Substitutions in an antibody Fv against a Chlamydiota single-stranded DNA-binding protein

The binder covers a surface of β-strands and adjoining loops on a single-stranded DNA-binding protein from Chlamydiota. This surface mixes hydrophobic side chains with charged residues and exposed backbone groups. All structures and outcomes here are computed rather than measured, with the effect of each substitution inferred from a predicted interface.

Target sequence: MVALNKVMIAGRLTRKPELRKTPNGASVTDLLIALNREFTTSAGEKQQEVCFVDVVVWGRLAENCTNHLDISSPVLVEGRLQLDVWEGKEGDKRCKLRVAAERVQFLEKLDRKNSQEENDALAESYVLN

Starting Fv: VH: EVQLVQSGAEVKKPGESLKISCKGSGYTKYIYGIAWVRQMPGKGLEWMGMIFPELDIIRYSPSFQGQVTISADKSITTAYLQWSSLKASDTAMYYCARAEPDKELALQYWGQGTLVTVSS VL: DIVMTQTPLSSPVTLGQPASISCRSSQSLLDYNGDYALSWLQQRPGQPPRLLIYKGDERFSGVPDRFSGSGAGTDFTLKISRVEAEDVGVYYCMQSLGQRATFGGGTKVEIK

In silico complex, binder last:
């Protein structure tokens, strides 16, 4: 059976992630990630857009994300697309495409000046679903 | 608490330049937009454009593209709205407002407004 | 460019009676998060606007529960269940889909 569902995105957190617990005690957090895209219009103008992507993170990785990530933290996320579908209060169909994280790599941007070895210790981590 | 404090009222002649400011305080470090909104005397609200200072991304309403310049200095949490050559039709109240990405860019925090009067 | 049409232009209301304001968009305001990029603002005389409702139906913190938002797709409604004297002002809907916004033309609520 052929089934491939893989996503890689890199961007910056729009807010500090907050840890939640399910009724069964599983840890979960959501990362709202801003991704920039530059493109050229048909008229030849360069434009930029921002895409906000919702990433769900489970378990130990969720705990690591909430402990180490903050607003503006750069991350690389590997995961899969997950479509949530529901009916709104007005009977309207709604859907949300999320990334279910399998790995989150903490990226540290080095300032030109003095930002080397201390930050390397913030090692990457990930979640298996 | 987030607050937006705008520069004071301006009285100008046509053809003069102007740069007004919107200084934020009480900010936490997160991604946000600062929108500029025009309200001509006795009229409704007009969205002029918005800047995401942390991303250096600017969006203009088509009606205001090329008519004004939006910028920011994030080191002092200040956004700017600038005209190179004012017209009498620029007479209006100008608001800044902070757009919240987690509320679909709803304008949650508003400045007190800057009245710009352009008359010959 | 998304056009926002607001009705009525003026809504004189007897104190304690309901008011209802309609906002229609030229296209669906449903975004990729499954939320409507539609908010409602109140501007009291001589004051800056303030946020009442976001995401079509979410009441902002500190807004009295007599204010409610509803709707889907292209049609949205702000209701005031019992108008009070302090509710006098102009109400605007605003769409914010695609990081560009437009306002409705406004609805003046006044006591008759």
């Amino acid at each position: 059976m052929v089934a491939l569902n893989k996503v890689m995105i890199a961007g910056r957190l729009t807010r500090k992630p907050e840890l939640r617990k399910t009724p069964n005690g599983a840890s979960v957090t959501d990362l709202l990630i801003a991704l920039n895209r530059e493109f050229t219009t048909s008229a030849g103008e360069k434009q930029q857009e921002v895409c906000f992507v919702d990433v769900v993170v489970w378990g130990r990785l969720a705990e690591n994300c909430t402990n180490h990530l903050d607003i503006s933290s750069p991350v690389l996320v590997e995961g899969r697309l997950q479509l949530d579908v529901w009916e709104g209060k007005e009977g309207d169909k709604r859907c949300k495409l999320r990334v279910a994280a399998e790995r989150v790599q903490f990226l540290e941007k080095l300032d030109r000046k003095n930002s080397q070895e201390e930050n390397d210790a913030l090692a990457e981590s990930y979640v298996l679903n | 608490e987030v607050q937006l404090v705008q520069s004071g009222a301006e009285v100008k002649k046509p053809g003069e330049s102007l740069k007004i400011s919107c200084k934020g305080s009480g900010y936490t470090k997160y991604i946000y937009g600062i929108a500029w909104v025009r309200q001509m005397p006795g009229k409704g609200l007009e969205w002029m454009g918005m800047i995401f200072p942390e991303l250096d991304i600017i969006r203009y309403s088509p009606s205001f593209q090329g008519q004004v310049t939006i910028s920011a200095d994030k080191s002092i949490t200040t956004a700017y709205l600038q005209w190179s050559s004012l017209k009498a039709s620029d007479t209006a109240m100008y608001y800044c407002a902070r757009a919240e990405p987690d509320k679909e860019l709803a304008l949650q925090y508003w400045g007190q407004g800057t009245l710009v009067t352009v008359s010959s | 460019d998304i056009v926002m049409t607001q009705t009525p232009l003026s809504s004189p209301v007897t104190l304690g009676q309901p008011a209802s304001i309609s906002c229609r968009s030229s296209q669906s305001l449903l975004d990729y998060n499954g939320d409507y990029a539609l908010s409602w603002l109140q501007q009291r005389p001589g004051q800056p606007p303030r946020l009442l409702i976001y995401k079509g139906d979410e009441r902002f913190s500190g807004v009295p529960d007599r204010f409610s938002g509803s709707g889907a797709g292209t049609d949205f409604t702000l209701k005031i269940s019992r108008v009070e004297a302090e509710d006098v002002g102009v109400y605007y809907c605003m769409q914010s889909l695609g990081q560009r916004a437009t306002f409705g033309g406004g609805t003046k609520v006044e006591i008759k």

HC and LC denote the binder's heavy and light chains, each numbered sequentially. Initially, the HC loops cover target T14, Q48 to V50, F52 and I71. LC CDR1 lies along target D92 to K96, and LC CDR3 reaches target V50. Each variant derives from the best design so far, called the parent.

Introducing HC I57F into CDR2 leaves predicted affinity about unchanged. Both side chains rest against target Q48, E49 and V50, so the ring appears to do much the same job as isoleucine. Neighboring HC backbone groups gain hydrogen bonds to target N36 and Q48, while HC F52 loses contact with target V50. The parent is retained.

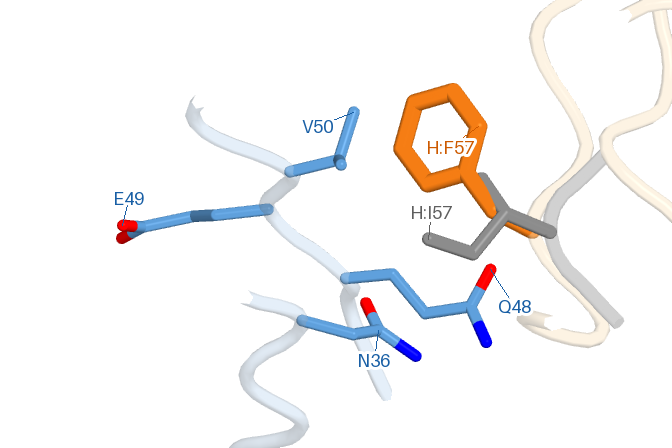
HC I57F is shown with the old side chain in gray, the new one in orange, and target N36, Q48, E49 and V50 in blue. These views use one predicted model apiece and draw its polar contacts as dashes; the text follows the consensus of the predictions, so the two can differ.

For LC Q99N, the prediction in a word is better. The shorter CDR3 amide keeps the hydrogen bond to the target V50 backbone and now packs against target E49 as well as V50. HC L55 gains contact with target A34, and HC Y30 leaves target I71. Asparagine may allow a closer fit to the strand while preserving the polar bond. This variant becomes the parent.

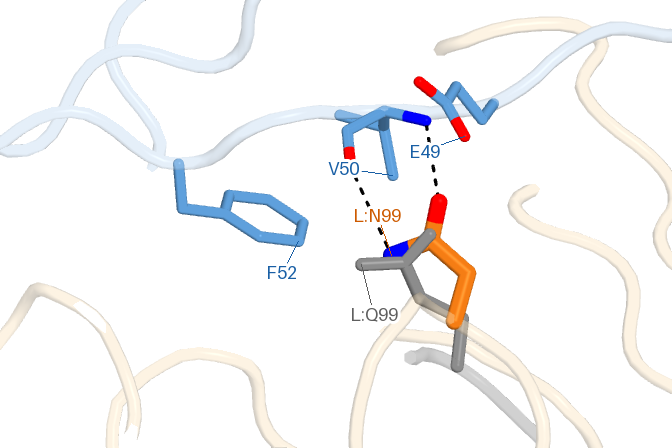
LC Q99N is shown with target E49, V50 and F52.

Against the parent, the variant with HC R59L, LC G34Q and LC N99W loses heavily on predicted affinity. Tryptophan covers target V50 and F52 but gives up the bond to the V50 backbone. LC Q34 touches target C95 without glycine's backbone bond to target R94, and HC position 59 moves from target E49 to Q48. Trading hydrogen bonds for packing may be costly, although no single substitution can be blamed.

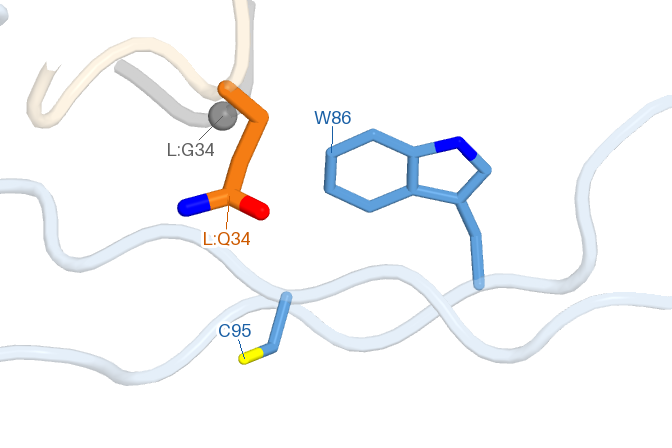
LC G34Q is shown with target W86 and C95.

Introducing HC I57F again, now alongside LC N99, leaves modelled affinity essentially the same. Either residue contacts target N36, Q48, E49 and V50. Nearby backbone bonds to target Q48 reappear, while HC F52 and R59 lose some packing. The larger side chain again offers no net advantage and is not kept.

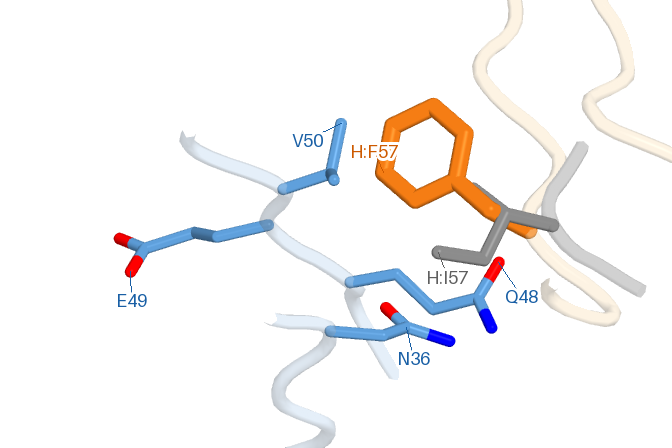
HC I57F is shown beside target N36, Q48, E49 and V50.

The combination of HC E54W, LC L30D and LC G34Y is, in a word, neutral in the prediction. HC position 54 bonds to target R12 through its backbone with either side chain, and LC D30 loses leucine's marginal contacts. LC Y34 packs against target R94 and C95, exchanging a backbone bond to R94 for one to C95. Salt bridges form to target R94 and K96, but LC Y36 releases target D92 and R94. These changes may offset one another, and the parent stands.

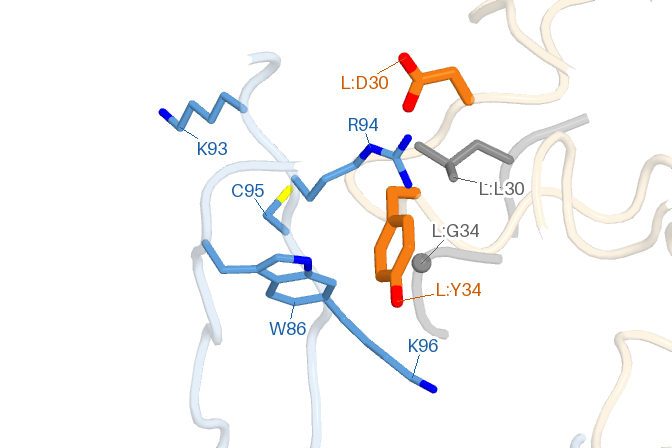
LC G34Y and L30D are shown with target W86 and K93 to K96.

Against the parent, the variant with HC I58V, HC L105P and LC L30F ties on predicted affinity. LC F30 packs against target R94 and C95, on a strand that leucine only grazes, and HC V58 makes a backbone bond to target Q48. Proline removes a faint contact with target F52. HC D102 gains a salt bridge to target R15, but packing on target E49 and K96 diminishes. None of the substitutions is carried forward.

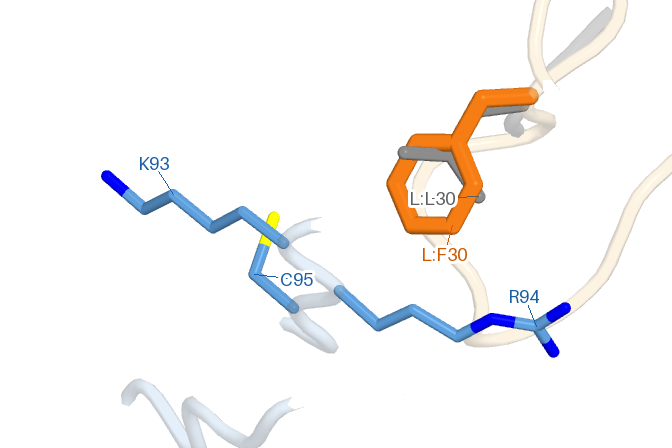
LC L30F is shown with target K93, R94 and C95.

Introducing HC Y30F, HC R59I and LC D31N together increases predicted affinity. Their own contacts do not explain this: HC position 30 leaves target R15, HC position 59 leaves target E49, and all three new residues only brush the target. The benefit may be indirect, since the backbones of HC D56 and I58 now bond to target Q48 and HC L55 shifts from target V50 to R12. This variant becomes the parent.

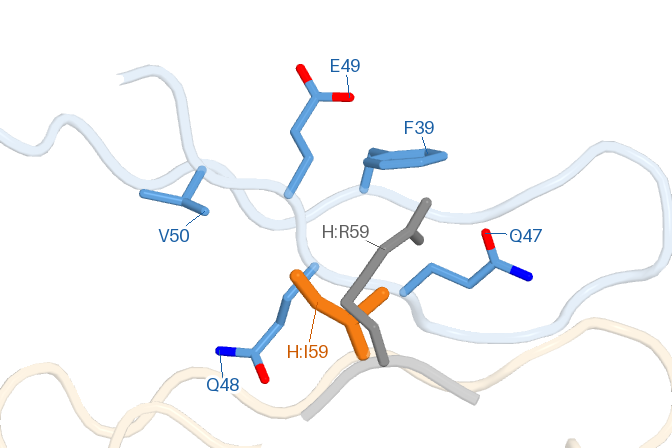
HC R59I is shown with target F39 and Q47 to V50.

For HC K29E, HC I59R and LC Y32S together, the predicted verdict is worse, by a wide margin. HC E29 packs against target I71, and the restored arginine forms a salt bridge with target E49. However, LC S32 lacks tyrosine's backbone pairing with target L97, and HC D56 loses its backbone bond to target Q48. The new salt bridge apparently cannot compensate for disturbed backbone contacts.

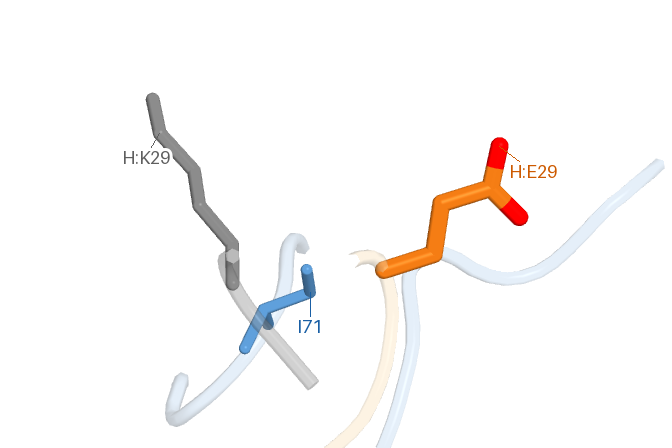
HC K29E is shown near target I71, with the old binder superimposed on the new pose.

Against the parent, the HC F52L variant loses on predicted affinity. The CDR2 phenylalanine sits on the hydrophobic patch formed by target V50 and F52, whereas the smaller leucine scarcely reaches target F52. HC D102 also loses its packing and salt bridge with target R15. Either the thinner hydrophobic contact or the lost charge pair could account for the decline.

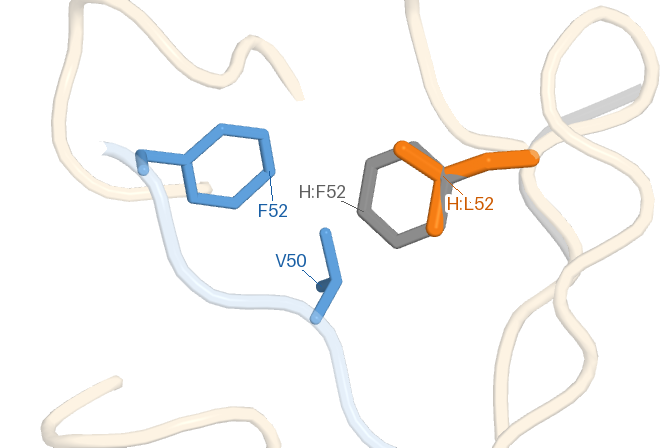
HC F52L is shown with target V50 and F52.

Introducing HC I31H, HC I58H and LC N31V sharply decreases expected affinity. HC H31 still touches target I71 but loses both packing and backbone pairing with target T14. HC H58 keeps the backbone bond to target Q48, and LC V31 gives up only a marginal contact with target C95. Separation from target T14 is a plausible cause, though it is not tested alone.

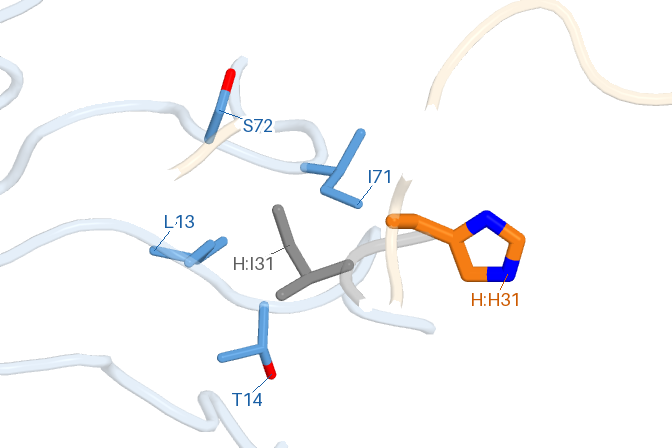
HC I31H is shown with target L13, T14, I71 and S72.

The prediction for HC I31F, HC I58W and HC D102G is, in a word, worse. HC F31 preserves the contacts with target T14 and I71 and adds target A34, while HC W58 retains the backbone bond to target Q48. Glycine removes the CDR3 carboxylate that pairs with target R15, and HC D56 loses its bond to target Q48. These polar losses probably outweigh the added packing.

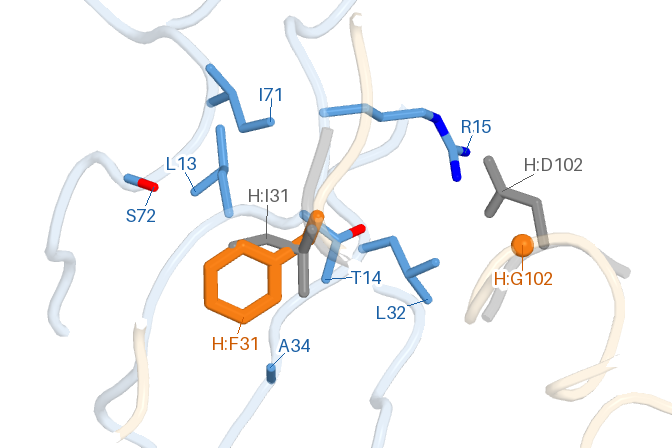
HC I31F and D102G are shown with target residues including T14, R15, L32, A34 and I71.

Against the parent, the variant with HC K29D, HC F30T and HC F52L wins on predicted affinity. Two CDR1 positions that hardly meet the target now engage it. HC D29 replaces a positive charge with a negative one and forms a salt bridge with target R15, while HC T30 bonds to the target T14 backbone and packs against R15. HC L52 only skims target V50 and F52. Because that substitution is unfavorable alone, the gain probably comes from the CDR1 pair. All three are carried forward.

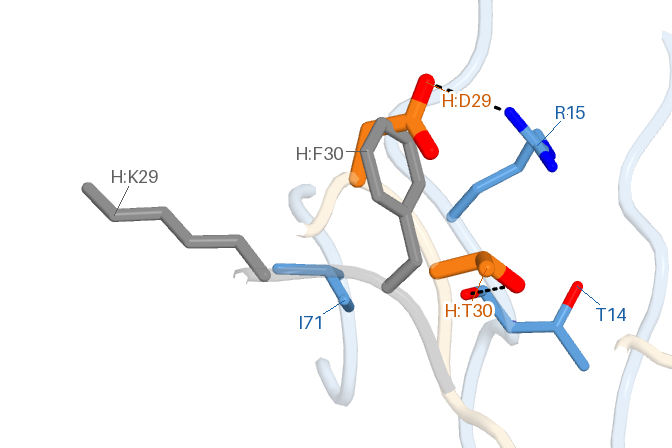
HC F30T and K29D are shown with target T14, R15 and I71.

Introducing LC G34V greatly decreases predicted affinity. Glycine makes backbone bonds to target R94 and C95, whereas valine only packs against target K96. LC Y36 also loses its hydrogen bond to target D92. Size alone is an unlikely explanation, since tyrosine is tolerated here in an earlier combination. The β-branched valine may instead disfavor the loop shape needed to pair with the strand.

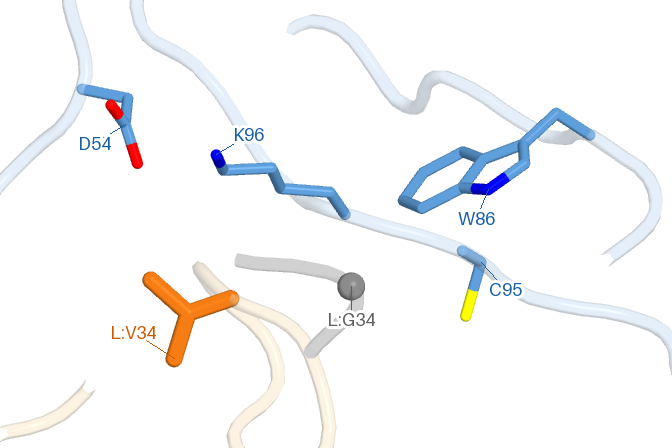
LC G34V is shown with target D54, W86, C95 and K96.

HC T30F is, in short, predicted to be much worse. Phenylalanine still lies against target R15 but has no hydroxyl to bond with the target T14 backbone. The HC D29 salt bridge to target R15 and the HC P101 contact with target T14 also disappear. This isolated reversion suggests that threonine both anchors the loop and positions its neighbors, and it stays in the design.

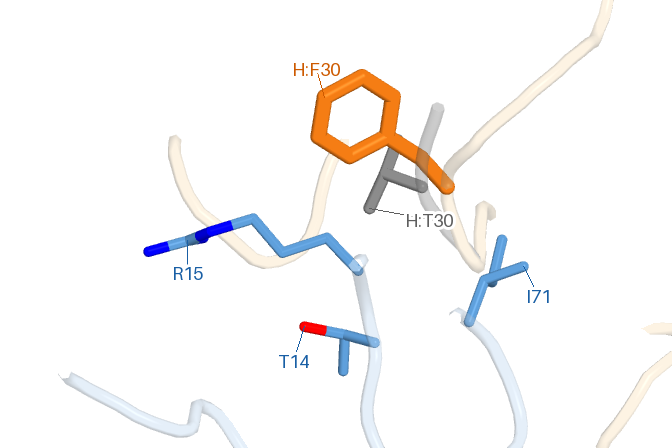
HC T30F is shown with target T14, R15 and I71.

The best design carries HC K29D, Y30T, F52L and R59I with LC D31N and Q99N. It is predicted to bind far better than the starting Fv, and its interface is modelled with confidence.

Final Fv: VH: EVQLVQSGAEVKKPGESLKISCKGSGYTDTIYGIAWVRQMPGKGLEWMGMILPELDIIIYSPSFQGQVTISADKSITTAYLQWSSLKASDTAMYYCARAEPDKELALQYWGQGTLVTVSS VL: DIVMTQTPLSSPVTLGQPASISCRSSQSLLNYNGDYALSWLQQRPGQPPRLLIYKGDERFSGVPDRFSGSGAGTDFTLKISRVEAEDVGVYYCMQSLGNRATFGGGTKVEIK

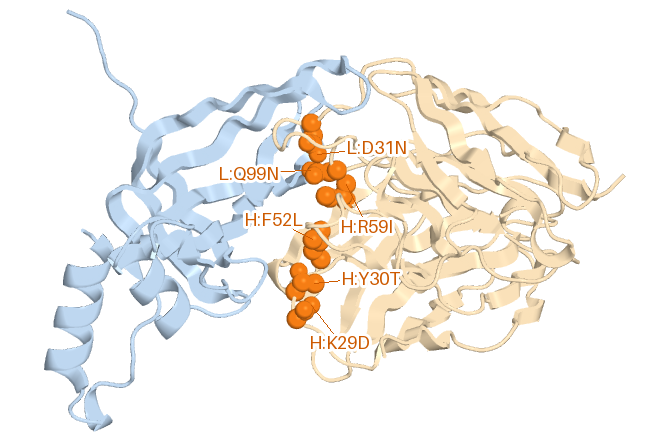
The final complex is shown with the target in pale blue, the binder in pale orange, and side chains that differ from the start as orange spheres.

Overall, the predictions favor a binder that hydrogen-bonds to the target's exposed backbone. Short polar side chains suit this role: threonine at HC 30 for target T14, and asparagine at LC 99 for target V50. HC I31, LC Y32 and LC G34 support backbone pairing with target T14, L97 and C95, respectively. Acidic residues at HC 29 and 102 complement target R15, although their support comes from combined substitutions, as does that for HC I59 and LC N31. Hydrophobic residues at HC 57, 101 and 105 cover target V50 and F52, with isoleucine or phenylalanine serving about equally at HC 57. Leucine at HC 52 has no demonstrated benefit of its own. The predictions disfavor phenylalanine in place of HC T30, valine at LC 34, and changes that add packing or a salt bridge at the expense of backbone hydrogen bonds.